The target was the GGDEF domain of the cyclic-di-AMP phosphodiesterase GdpP from Geobacillus thermodenitrificans.

Target sequence: ERLVLAIIFLDNYDEITQGMDDQAKSQMNSLVTSVLNRWANDYGIFLKRTSSDRFIAVLNEHILTQLEKSKFSILDEVREQTAKHQAQITLSIGIGAGVSSLPELGTLAQSSLDLALGRGGDQVAIKQG

Starting antibody Fv, numbered sequentially along each chain: VH: QVQLQESGPGLVKPSETLSLTCTVSGFSISRANWHWVRQAPGKGLEWLGVILKIRATLYNTPFTSRLTISVDTSKNQFSLKLSSVTAADTAVYYCARNYSSALDHWGQGTLVTVSS VL: EIVLTQSPDFQSVTPKEKVTITCRASQSVSDYLHWYQQKPDQSPKLLIKHASTLESGIPSRFSGSGSGTDFTLTINSLEAEDAATYYCQQFFNFPVTFGQGTKLEIK

The predicted pose of the binder on its target:
Amino acid sequence: ERLVLAIIFLDNYDEITQGMDDQAKSQMNSLVTSVLNRWANDYGIFLKRTSSDRFIAVLNEHILTQLEKSKFSILDEVREQTAKHQAQITLSIGIGAGVSSLPELGTLAQSSLDLALGRGGDQVAIKQG
Amino acid sequence: QVQLQESGPGLVKPSETLSLTCTVSGFSISRANWHWVRQAPGKGLEWLGVILKIRATLYNTPFTSRLTISVDTSKNQFSLKLSSVTAADTAVYYCARNYSSALDHWGQGTLVTVSS
Amino acid sequence: EIVLTQSPDFQSVTPKEKVTITCRASQSVSDYLHWYQQKPDQSPKLLIKHASTLESGIPSRFSGSGSGTDFTLTINSLEAEDAATYYCQQFFNFPVTFGQGTKLEIK
Repeated sequence: ERLVLAIIFLDNYDEITQGMDDQAKSQMNSLVTSVLNRWANDYGIFLKRTSSDRFIAVLNEHILTQLEKSKFSILDEVREQTAKHQAQITLSIGIGAGVSSLPELGTLAQSSLDLALGRGGDQVAIKQG
Repeated sequence: QVQLQESGPGLVKPSETLSLTCTVSGFSISRANWHWVRQAPGKGLEWLGVILKIRATLYNTPFTSRLTISVDTSKNQFSLKLSSVTAADTAVYYCARNYSSALDHWGQGTLVTVSS
Repeated sequence: EIVLTQSPDFQSVTPKEKVTITCRASQSVSDYLHWYQQKPDQSPKLLIKHASTLESGIPSRFSGSGSGTDFTLTINSLEAEDAATYYCQQFFNFPVTFGQGTKLEIK
């Protein structure tokens, strides 16, 4: 089972949290992290927040197939849950797969994220090595 | 109202660096992706490159060694530098925004002539 | 690199007529195909995004259709002010590319 690397970006985090006080920002961070952690736990994905607007996720090709079948419903889930708190956050995900080298996976994931963001965000892009 | 305005010298000597700035008003530059597109006289549109809101830059293949796009968030501006210019770089240069995948706002364009 | 080929290169048209401009992509671009109008000495203006979505403020006589590789821009009763060059553009993949343009003139 080959590893798959994903970079998850919160498209509009800075925009949405601009002007929030520290309590509101902390609540939004907790909500987003909670939704993503549940999703990661449900699929067996290793998830780590790497900055205010980014996470990395490590999974395998079997899990990637499951995510593709569900059409990456996590994008809808984050949008819906944050909209309930008057802060509609959307995700973009760049996925690297099909190679065994972790540095190469990282390059593919970043290139995929660049494409997702160039296309306007709120979407997933996948590149196979 | 989102408005984009190109500025910079209209005349550049061969082998020098063409330098342009796009000033954005009515929208935070941090929230979108920003493109440079040019049009030689009587010709079609040529995409030069983009700086994404995550600050990654992507350049059209012929320009990868000569083009730099950068952003100055404190001035709400982004810039183009094109080195080692020749007469073939004479064109109207446009800045443009993509908030979705379409280029929905354009500057008025600025003519840059490369001549001795 | 995705090549976009427009047809025709040039067309002289009588007011009130229906005009059709096509754009063919060298590979599928899904619906990431956009149309721009450029009047003489002006910057391009977005007309249609994602193949068929009319941009706000654009007259309803403009429409777009297609998906994948074959796309059409239609002007359903040409006005004199529609004399311009029309470009298709894809952003399905890098690099971003434009069609070569279609120039419309009024007879």

Nothing was measured in a lab, and all structures and effects on binding are computer predictions.

## Design 1

The first changes were heavy S100->N/S101->D, in CDR-H3. Heavy S100 had only grazed target G118, R119 and G120, while heavy S101 rested against R119.

Predicted binding fell sharply, and the starting antibody remained the incumbent, the best design so far. Heavy N100 made no lasting contact. Heavy D101 still lay against target R119 but formed no salt bridge. Shielding a carboxylate from water without pairing it may have been costly, although either change could have been responsible.

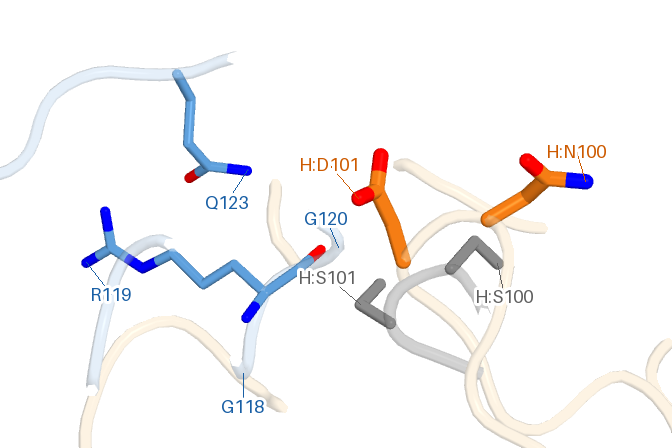
Heavy S100->N/S101->D with target G118, R119, G120 and Q123, showing old side chains in gray, new ones in orange and target residues in blue. Only one of the repeated predictions is pictured each time, with dashes for its possible hydrogen bonds; the description keeps to bonds found in a majority of the models.

## Design 2

Heavy R31->K/I54->N altered CDR-H1 and CDR-H2. The arginine had formed a salt bridge with target E15, and the isoleucine had leaned on target F9 and L117.

Predicted binding improved slightly, making this the incumbent. Heavy K31 touched E15 without the bridge, and heavy N54 kept both hydrophobic neighbors. Heavy L58 and light F94 settled against target D114, while heavy K53 lost its hydrogen bond to the backbone of target D11. A closer fit around D114 may account for the small gain.

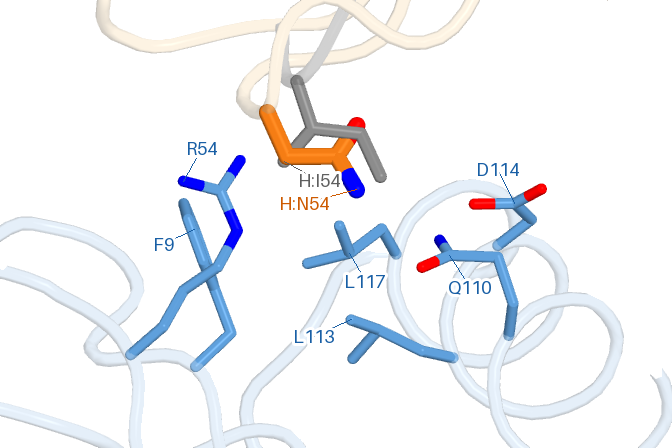
Heavy I54->N with target F9, L117 and nearby residues.

## Design 3

Next came heavy K31->R/N33->H/L52->H. Heavy K31 had touched target E15, heavy N33 had hydrogen-bonded to the backbone of target L117, and heavy L52 had sat against target D114.

Predicted binding was greatly reduced. The antibody could not be placed reliably, so no new contacts could be read. Since arginine had been accommodated at heavy 31 originally, suspicion falls on the histidines, whose rings may not have fitted.

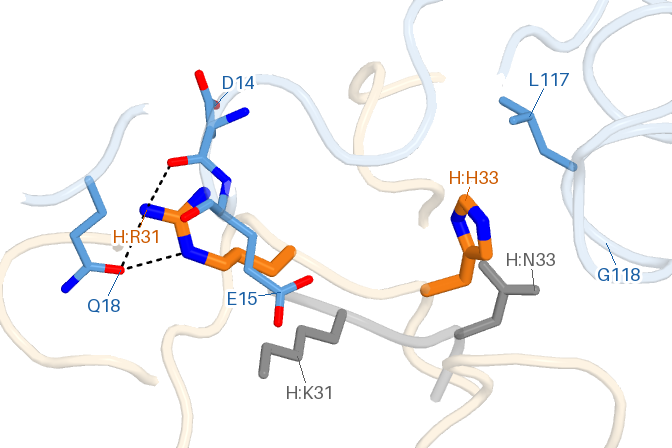
Heavy K31->R/N33->H with target E15, L117, G118 and their neighbors.

## Design 4

This design combined heavy K31->D/K53->N with light N93->V. Heavy K31 had lain against target E15. Heavy K53 had only brushed target D11, as light N93 had target L115 and K127.

The result was a large reduction in predicted binding. Heavy N53 gained contact with target F9 and a hydrogen bond to the D11 backbone, and light V93 stayed peripheral. Heavy D31, however, put a negative charge beside the acidic target residues D14 and E15. That repulsion probably outweighed the added contacts.

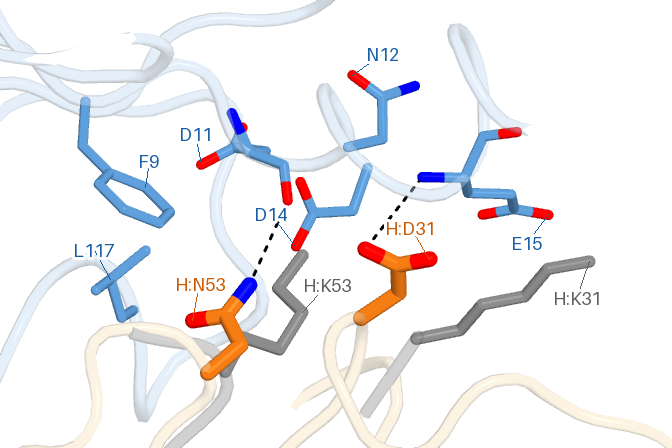
Heavy K31->D/K53->N with target residues including F9, D11, D14 and E15.

## Design 5

Heavy N54->L/S101->Q was paired with light F92->E. Heavy N54 had contacted target F9 and L117. Heavy S101 and light F92 had both lain against target R119 and hydrogen-bonded to it through their backbones.

Predicted binding dropped steeply. Heavy L54 kept its partners and added target R54, heavy Q101 nearly let go of R119, and light E92 exchanged packing for a salt bridge with R119. An exposed ion pair may have been poor compensation for a close fit around the arginine, but the contacts do not single out a cause.

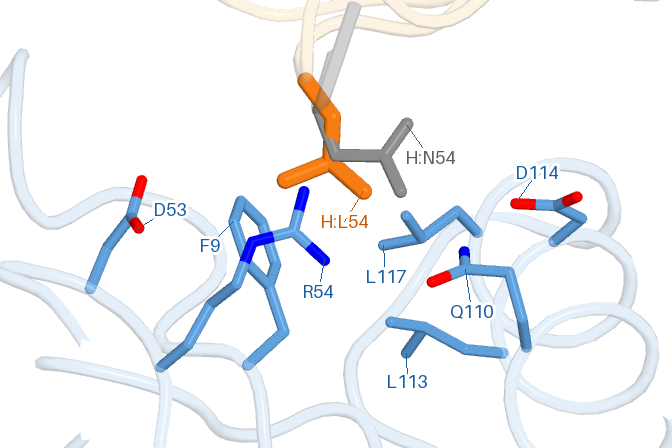
Heavy N54->L with target F9, R54, L117 and surrounding residues.

## Design 6

The changes were heavy S30->H/L58->Y/S101->K and light F92->Y. Heavy S30 had skimmed target E15, heavy L58 had rested on target D114, and the other two had held target R119.

Predicted binding was essentially unchanged, so the incumbent stayed. Heavy Y58 added a hydrogen bond to D114, and light Y92 behaved like the phenylalanine. Heavy H30 and K101 made only faint contact, and heavy N98 lost its bond to target G118. Gains and losses plausibly cancelled.

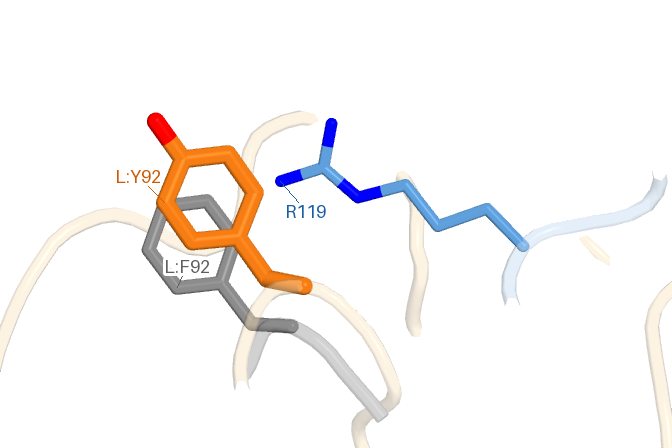
Light F92->Y beside target R119.

## Design 7

Heavy S30->H/L52->Q/N54->K replaced a serine on the fringe of target E15, a leucine against target D114 and an asparagine against target F9 and L117.

These changes strongly reduced predicted binding. Heavy H30 remained marginal, but heavy Q52 hydrogen-bonded to the target backbone at D114 and G118, and heavy K54 formed salt bridges with target D14 and D53. Meanwhile, light F94 came away from target L115. The new polar contacts may not have repaid the loss of hydrophobic packing and the cost of shedding water.

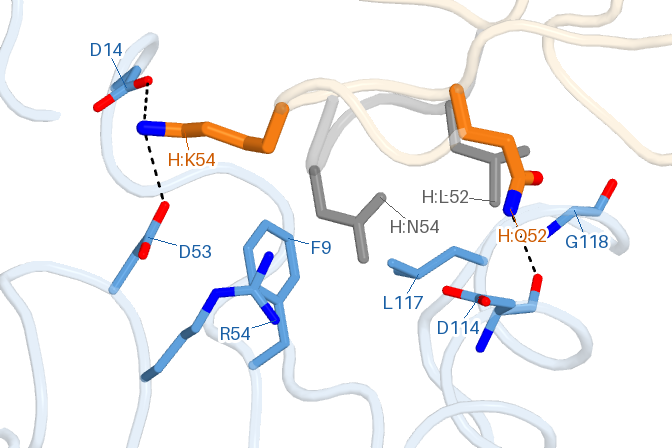
Heavy L52->Q/N54->K with target residues including F9, D14, D53, D114 and G118.

## Design 8

Heavy A56->K was tried with light F92->Y. The alanine had scarcely reached target D114, whereas the phenylalanine had lain along target R119.

There was no appreciable shift in predicted binding, and neither change was kept. Heavy K56 was long enough to form a salt bridge with D114, and light Y92 preserved the existing contacts. Heavy S101 lost its backbone hydrogen bond to R119, which perhaps offset the bridge.

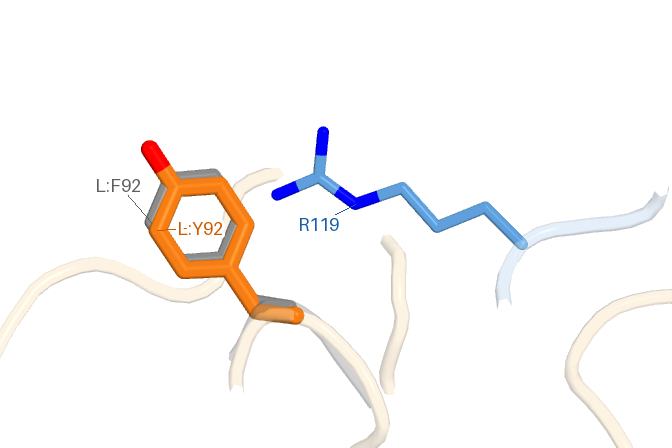
Light F92->Y with target R119.

## Design 9

Here heavy N33->T/L52->H/N54->I accompanied light F92->I. In that order, the old residues had engaged the target at the L117 backbone, at D114, at F9 and L117, and at R119.

Predicted binding was much reduced. Heavy T33 and light I92 kept their hydrogen bonds, but the latter no longer packed against R119. Heavy H52 moved to L117, heavy I54 had no stable partner, and heavy L58 and light F94 both left D114. Isoleucine had fitted at heavy 54 originally, which suggests that other changes, possibly the histidine, shifted the binder.

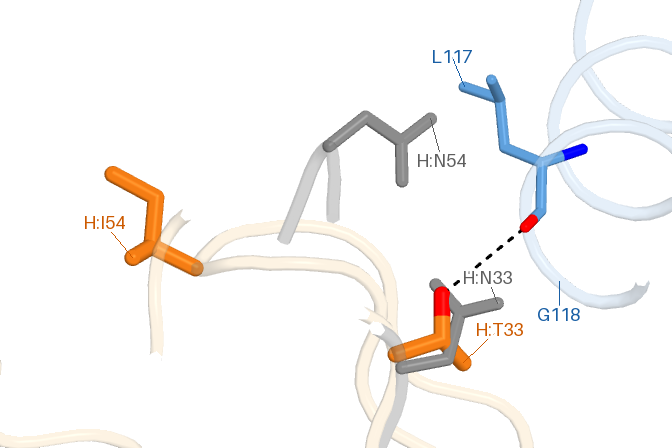
Heavy N33->T/N54->I with target L117 and G118, the old binder superimposed on the new pose.

## Design 10

Heavy K53->R was joined by light Y32->Q/N93->T. Light Y32 had pressed against target R119. Heavy K53 had only a glancing contact with target D11, and light N93 with target L115 and K127.

A severe reduction in predicted binding followed, and the modelled complex was too uncertain to interpret. An aromatic ring offers a broad surface for an arginine to lie on, so losing light Y32 is a reasonable explanation, though it was never tested alone.

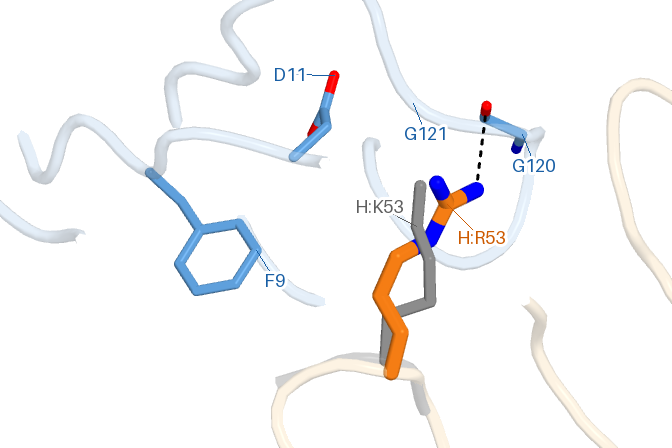
Heavy K53->R with target F9, D11, G120 and G121.

## Design 11

This design carried heavy N98->T and light F92->H. The asparagine had hydrogen-bonded to the backbone of target G118, and the phenylalanine had flanked target R119.

Predicted binding was probably reduced, and the incumbent stood. Light H92 and the backbone of light F91 gained hydrogen bonds to R119, but heavy T98 hardly reached G118 and heavy S101 lost its hold on R119. Looser contact by CDR-H3 may have outweighed the light chain's gains.

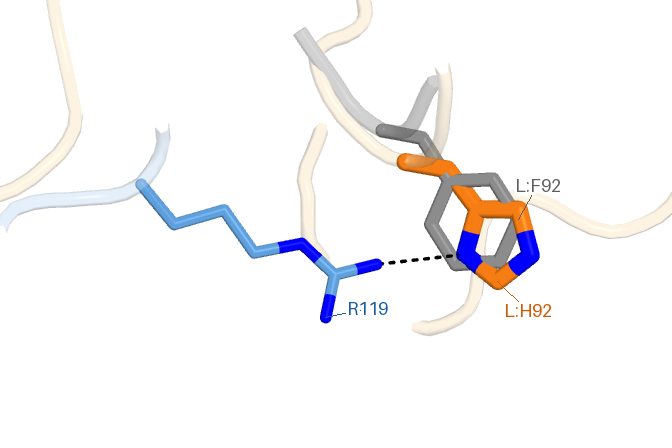
Light F92->H next to target R119.

## Design 12

Heavy A56->K was combined with light F92->H/N93->D. Light F92 had lain against target R119, while heavy A56 had been just within reach of target D114, and light N93 of target L115 and K127.

A slight improvement in predicted binding made this the new incumbent. Heavy K56 formed a salt bridge with D114, and light D93 formed another with K127. Light H92 kept only its backbone bond to R119, and light F91 added one. The lysine and histidine had each appeared before without a gain, so the pairing with K127 may have made the difference, alone or in combination with them.

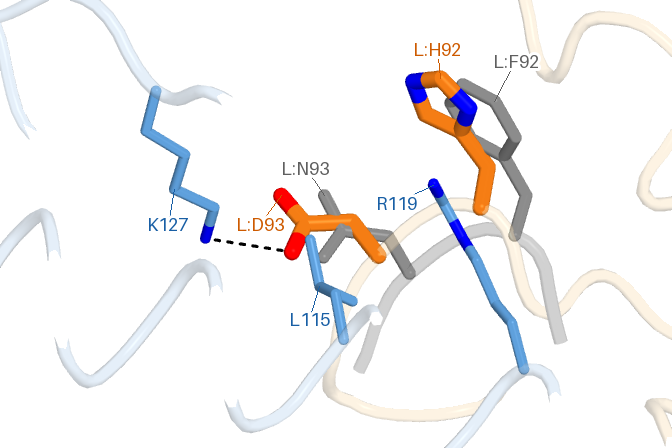
Light F92->H/N93->D with target L115, R119 and K127.

## Design 13

The next changes were heavy I29->V/N98->T and light S52->T/V96->L. Of the old residues, only heavy N98 had a consistent target contact, its hydrogen bond to the G118 backbone.

Predicted binding improved, and all four changes passed into the incumbent. Heavy T98 kept the G118 bond this time, and the other three still made no lasting contact. Nearby, heavy N33 gained a bond to the G118 backbone, light Y32 gained one to target R119, and light F91 closed against R119. Because the same threonine had lost its bond in design 11, the surrounding changes probably helped seat the loops.

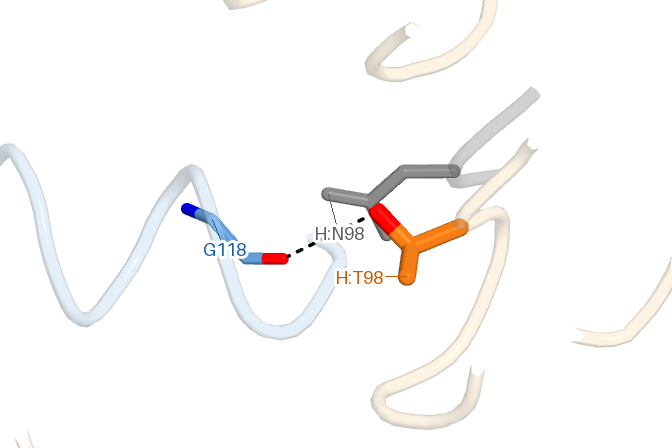
Heavy N98->T beside target G118.

## Design 14

Heavy L58->I came with light E55->Q. The leucine had rested on target D114, and the glutamate had no regular partner on the target.

This left predicted binding about the same, and the incumbent was retained. Heavy I58 still met D114, as might be expected of a similar hydrophobic side chain, and light Q55 stayed out of contact. Heavy K31 and N54 lost their packing against the target, suggesting that it contributed little.

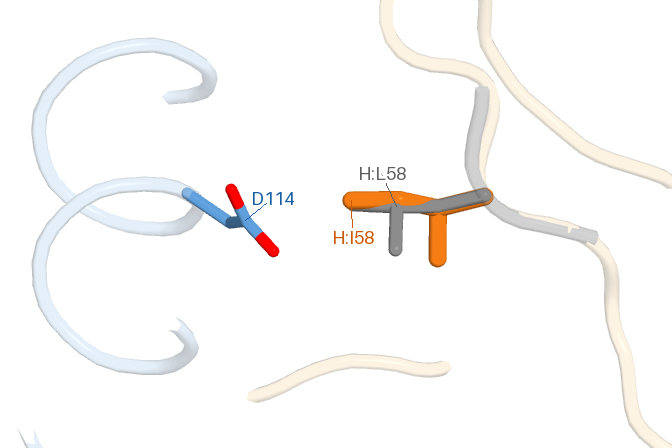
Heavy L58->I with target D114.

## Design 15

Heavy K31->H/S101->Y followed. In the incumbent, heavy K31 by now formed a salt bridge with target E15, while heavy S101 only grazed target R119.

Predicted binding held roughly level, so the changes were not carried forward. Heavy H31 replaced the bridge with a hydrogen bond. Heavy Y101 spread across target R119 and Q123 and made a backbone bond to R119. Either the extra surface balanced the lost bridge, or neither mattered much.

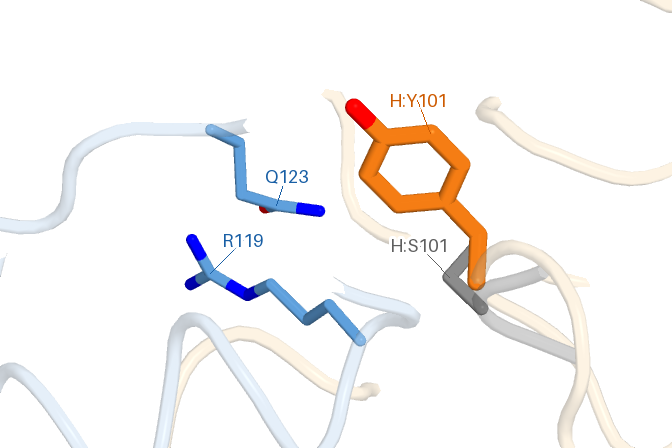
Heavy S101->Y with target R119 and Q123.

## Design 16

Heavy K31->R/K56->N replaced two lysines that had formed salt bridges with target E15 and D114, respectively.

Predicted binding was effectively unchanged, as was the incumbent. Heavy R31 preserved the E15 bridge, and heavy N56 hydrogen-bonded to D114. A neutral polar partner for D114 therefore seemed sufficient in this setting.

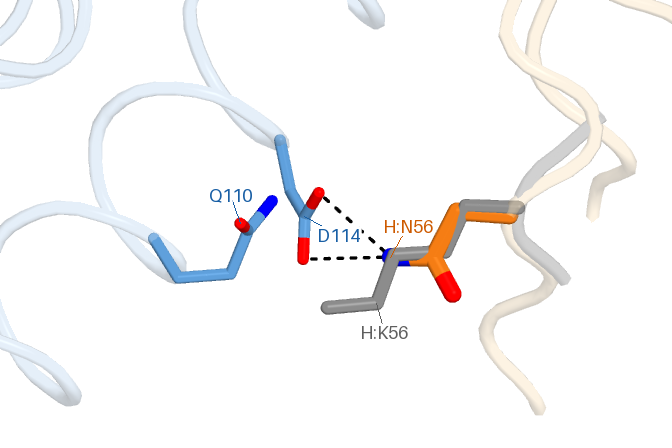
Heavy K56->N with target Q110 and D114.

## Design 17

Heavy K31->I was combined with light H92->F/D93->Q/F94->L. Heavy K31 and light D93 had formed salt bridges with target E15 and K127. Light H92 had bonded through its backbone to target R119, and light F94 had covered target D114 and L115.

Predicted binding fell far below the incumbent's. Heavy I31 still touched E15 and light F92 kept the backbone bond, but both bridges disappeared. Light L94 reached only L115, and light Y32 lost its hydrogen bond to R119. Removing two charge pairs along with the ring at light 94 likely did the damage, in unknown proportions.

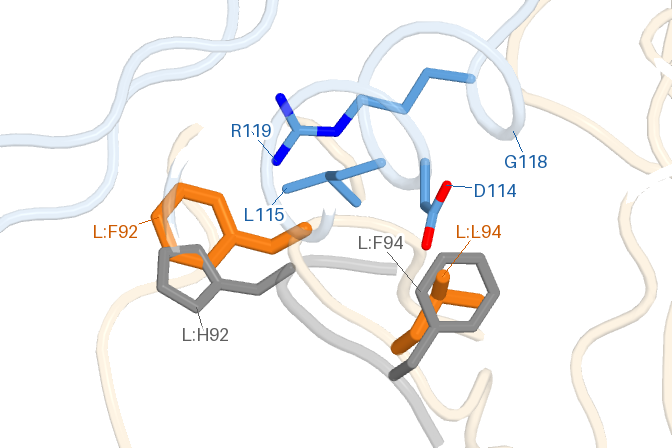
Light H92->F/F94->L with target D114, L115, G118 and R119.

## The final design and what the target wants

Design 13 was the best overall, with predicted binding greatly improved over the start. It accumulated the changes of designs 2, 12 and 13: heavy I29->V/R31->K/I54->N/A56->K/N98->T and light S52->T/F92->H/N93->D/V96->L.

Final sequence: VH: QVQLQESGPGLVKPSETLSLTCTVSGFSVSKANWHWVRQAPGKGLEWLGVILKNRKTLYNTPFTSRLTISVDTSKNQFSLKLSSVTAADTAVYYCARTYSSALDHWGQGTLVTVSS VL: EIVLTQSPDFQSVTPKEKVTITCRASQSVSDYLHWYQQKPDQSPKLLIKHATTLESGIPSRFSGSGSGTDFTLTINSLEAEDAATYYCQQFHDFPLTFGQGTKLEIK

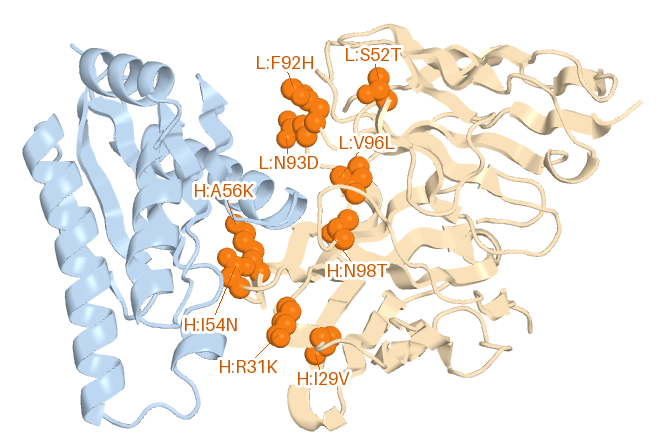
The whole final complex, with the target in pale blue, the binder in pale orange and side chains that differ from the start as orange spheres.

The predictions favor a binder that fits closely around the target from D114 to R119. Small polar side chains at heavy 33 and 98 hydrogen-bond to the target backbone at L117 and G118, where glycine permits a close approach. Aromatic rings at light 32 and 91 lie against target R119. Light 92 binds it through the backbone and tolerates phenylalanine, tyrosine or histidine. Aliphatic residues at heavy 52 and 58 meet target D114, and phenylalanine at light 94 spans D114 and L115.

Around this core, the predictions favor complementary partners: a positive or hydrogen-bonding residue at heavy 31 for target E15, another at heavy 56 for target D114, and an acid at light 93 for target K127. Asparagine suffices at heavy 54, beside target F9 and L117.

The warnings are less certain, because changes always came in groups. The predictions argue against an acid at heavy 31, heavy 101 or light 92, against histidine or glutamine at heavy 52, and against removing the rings at light 32 and 94. They favor added salt bridges and hydrogen bonds only where the central fit is preserved.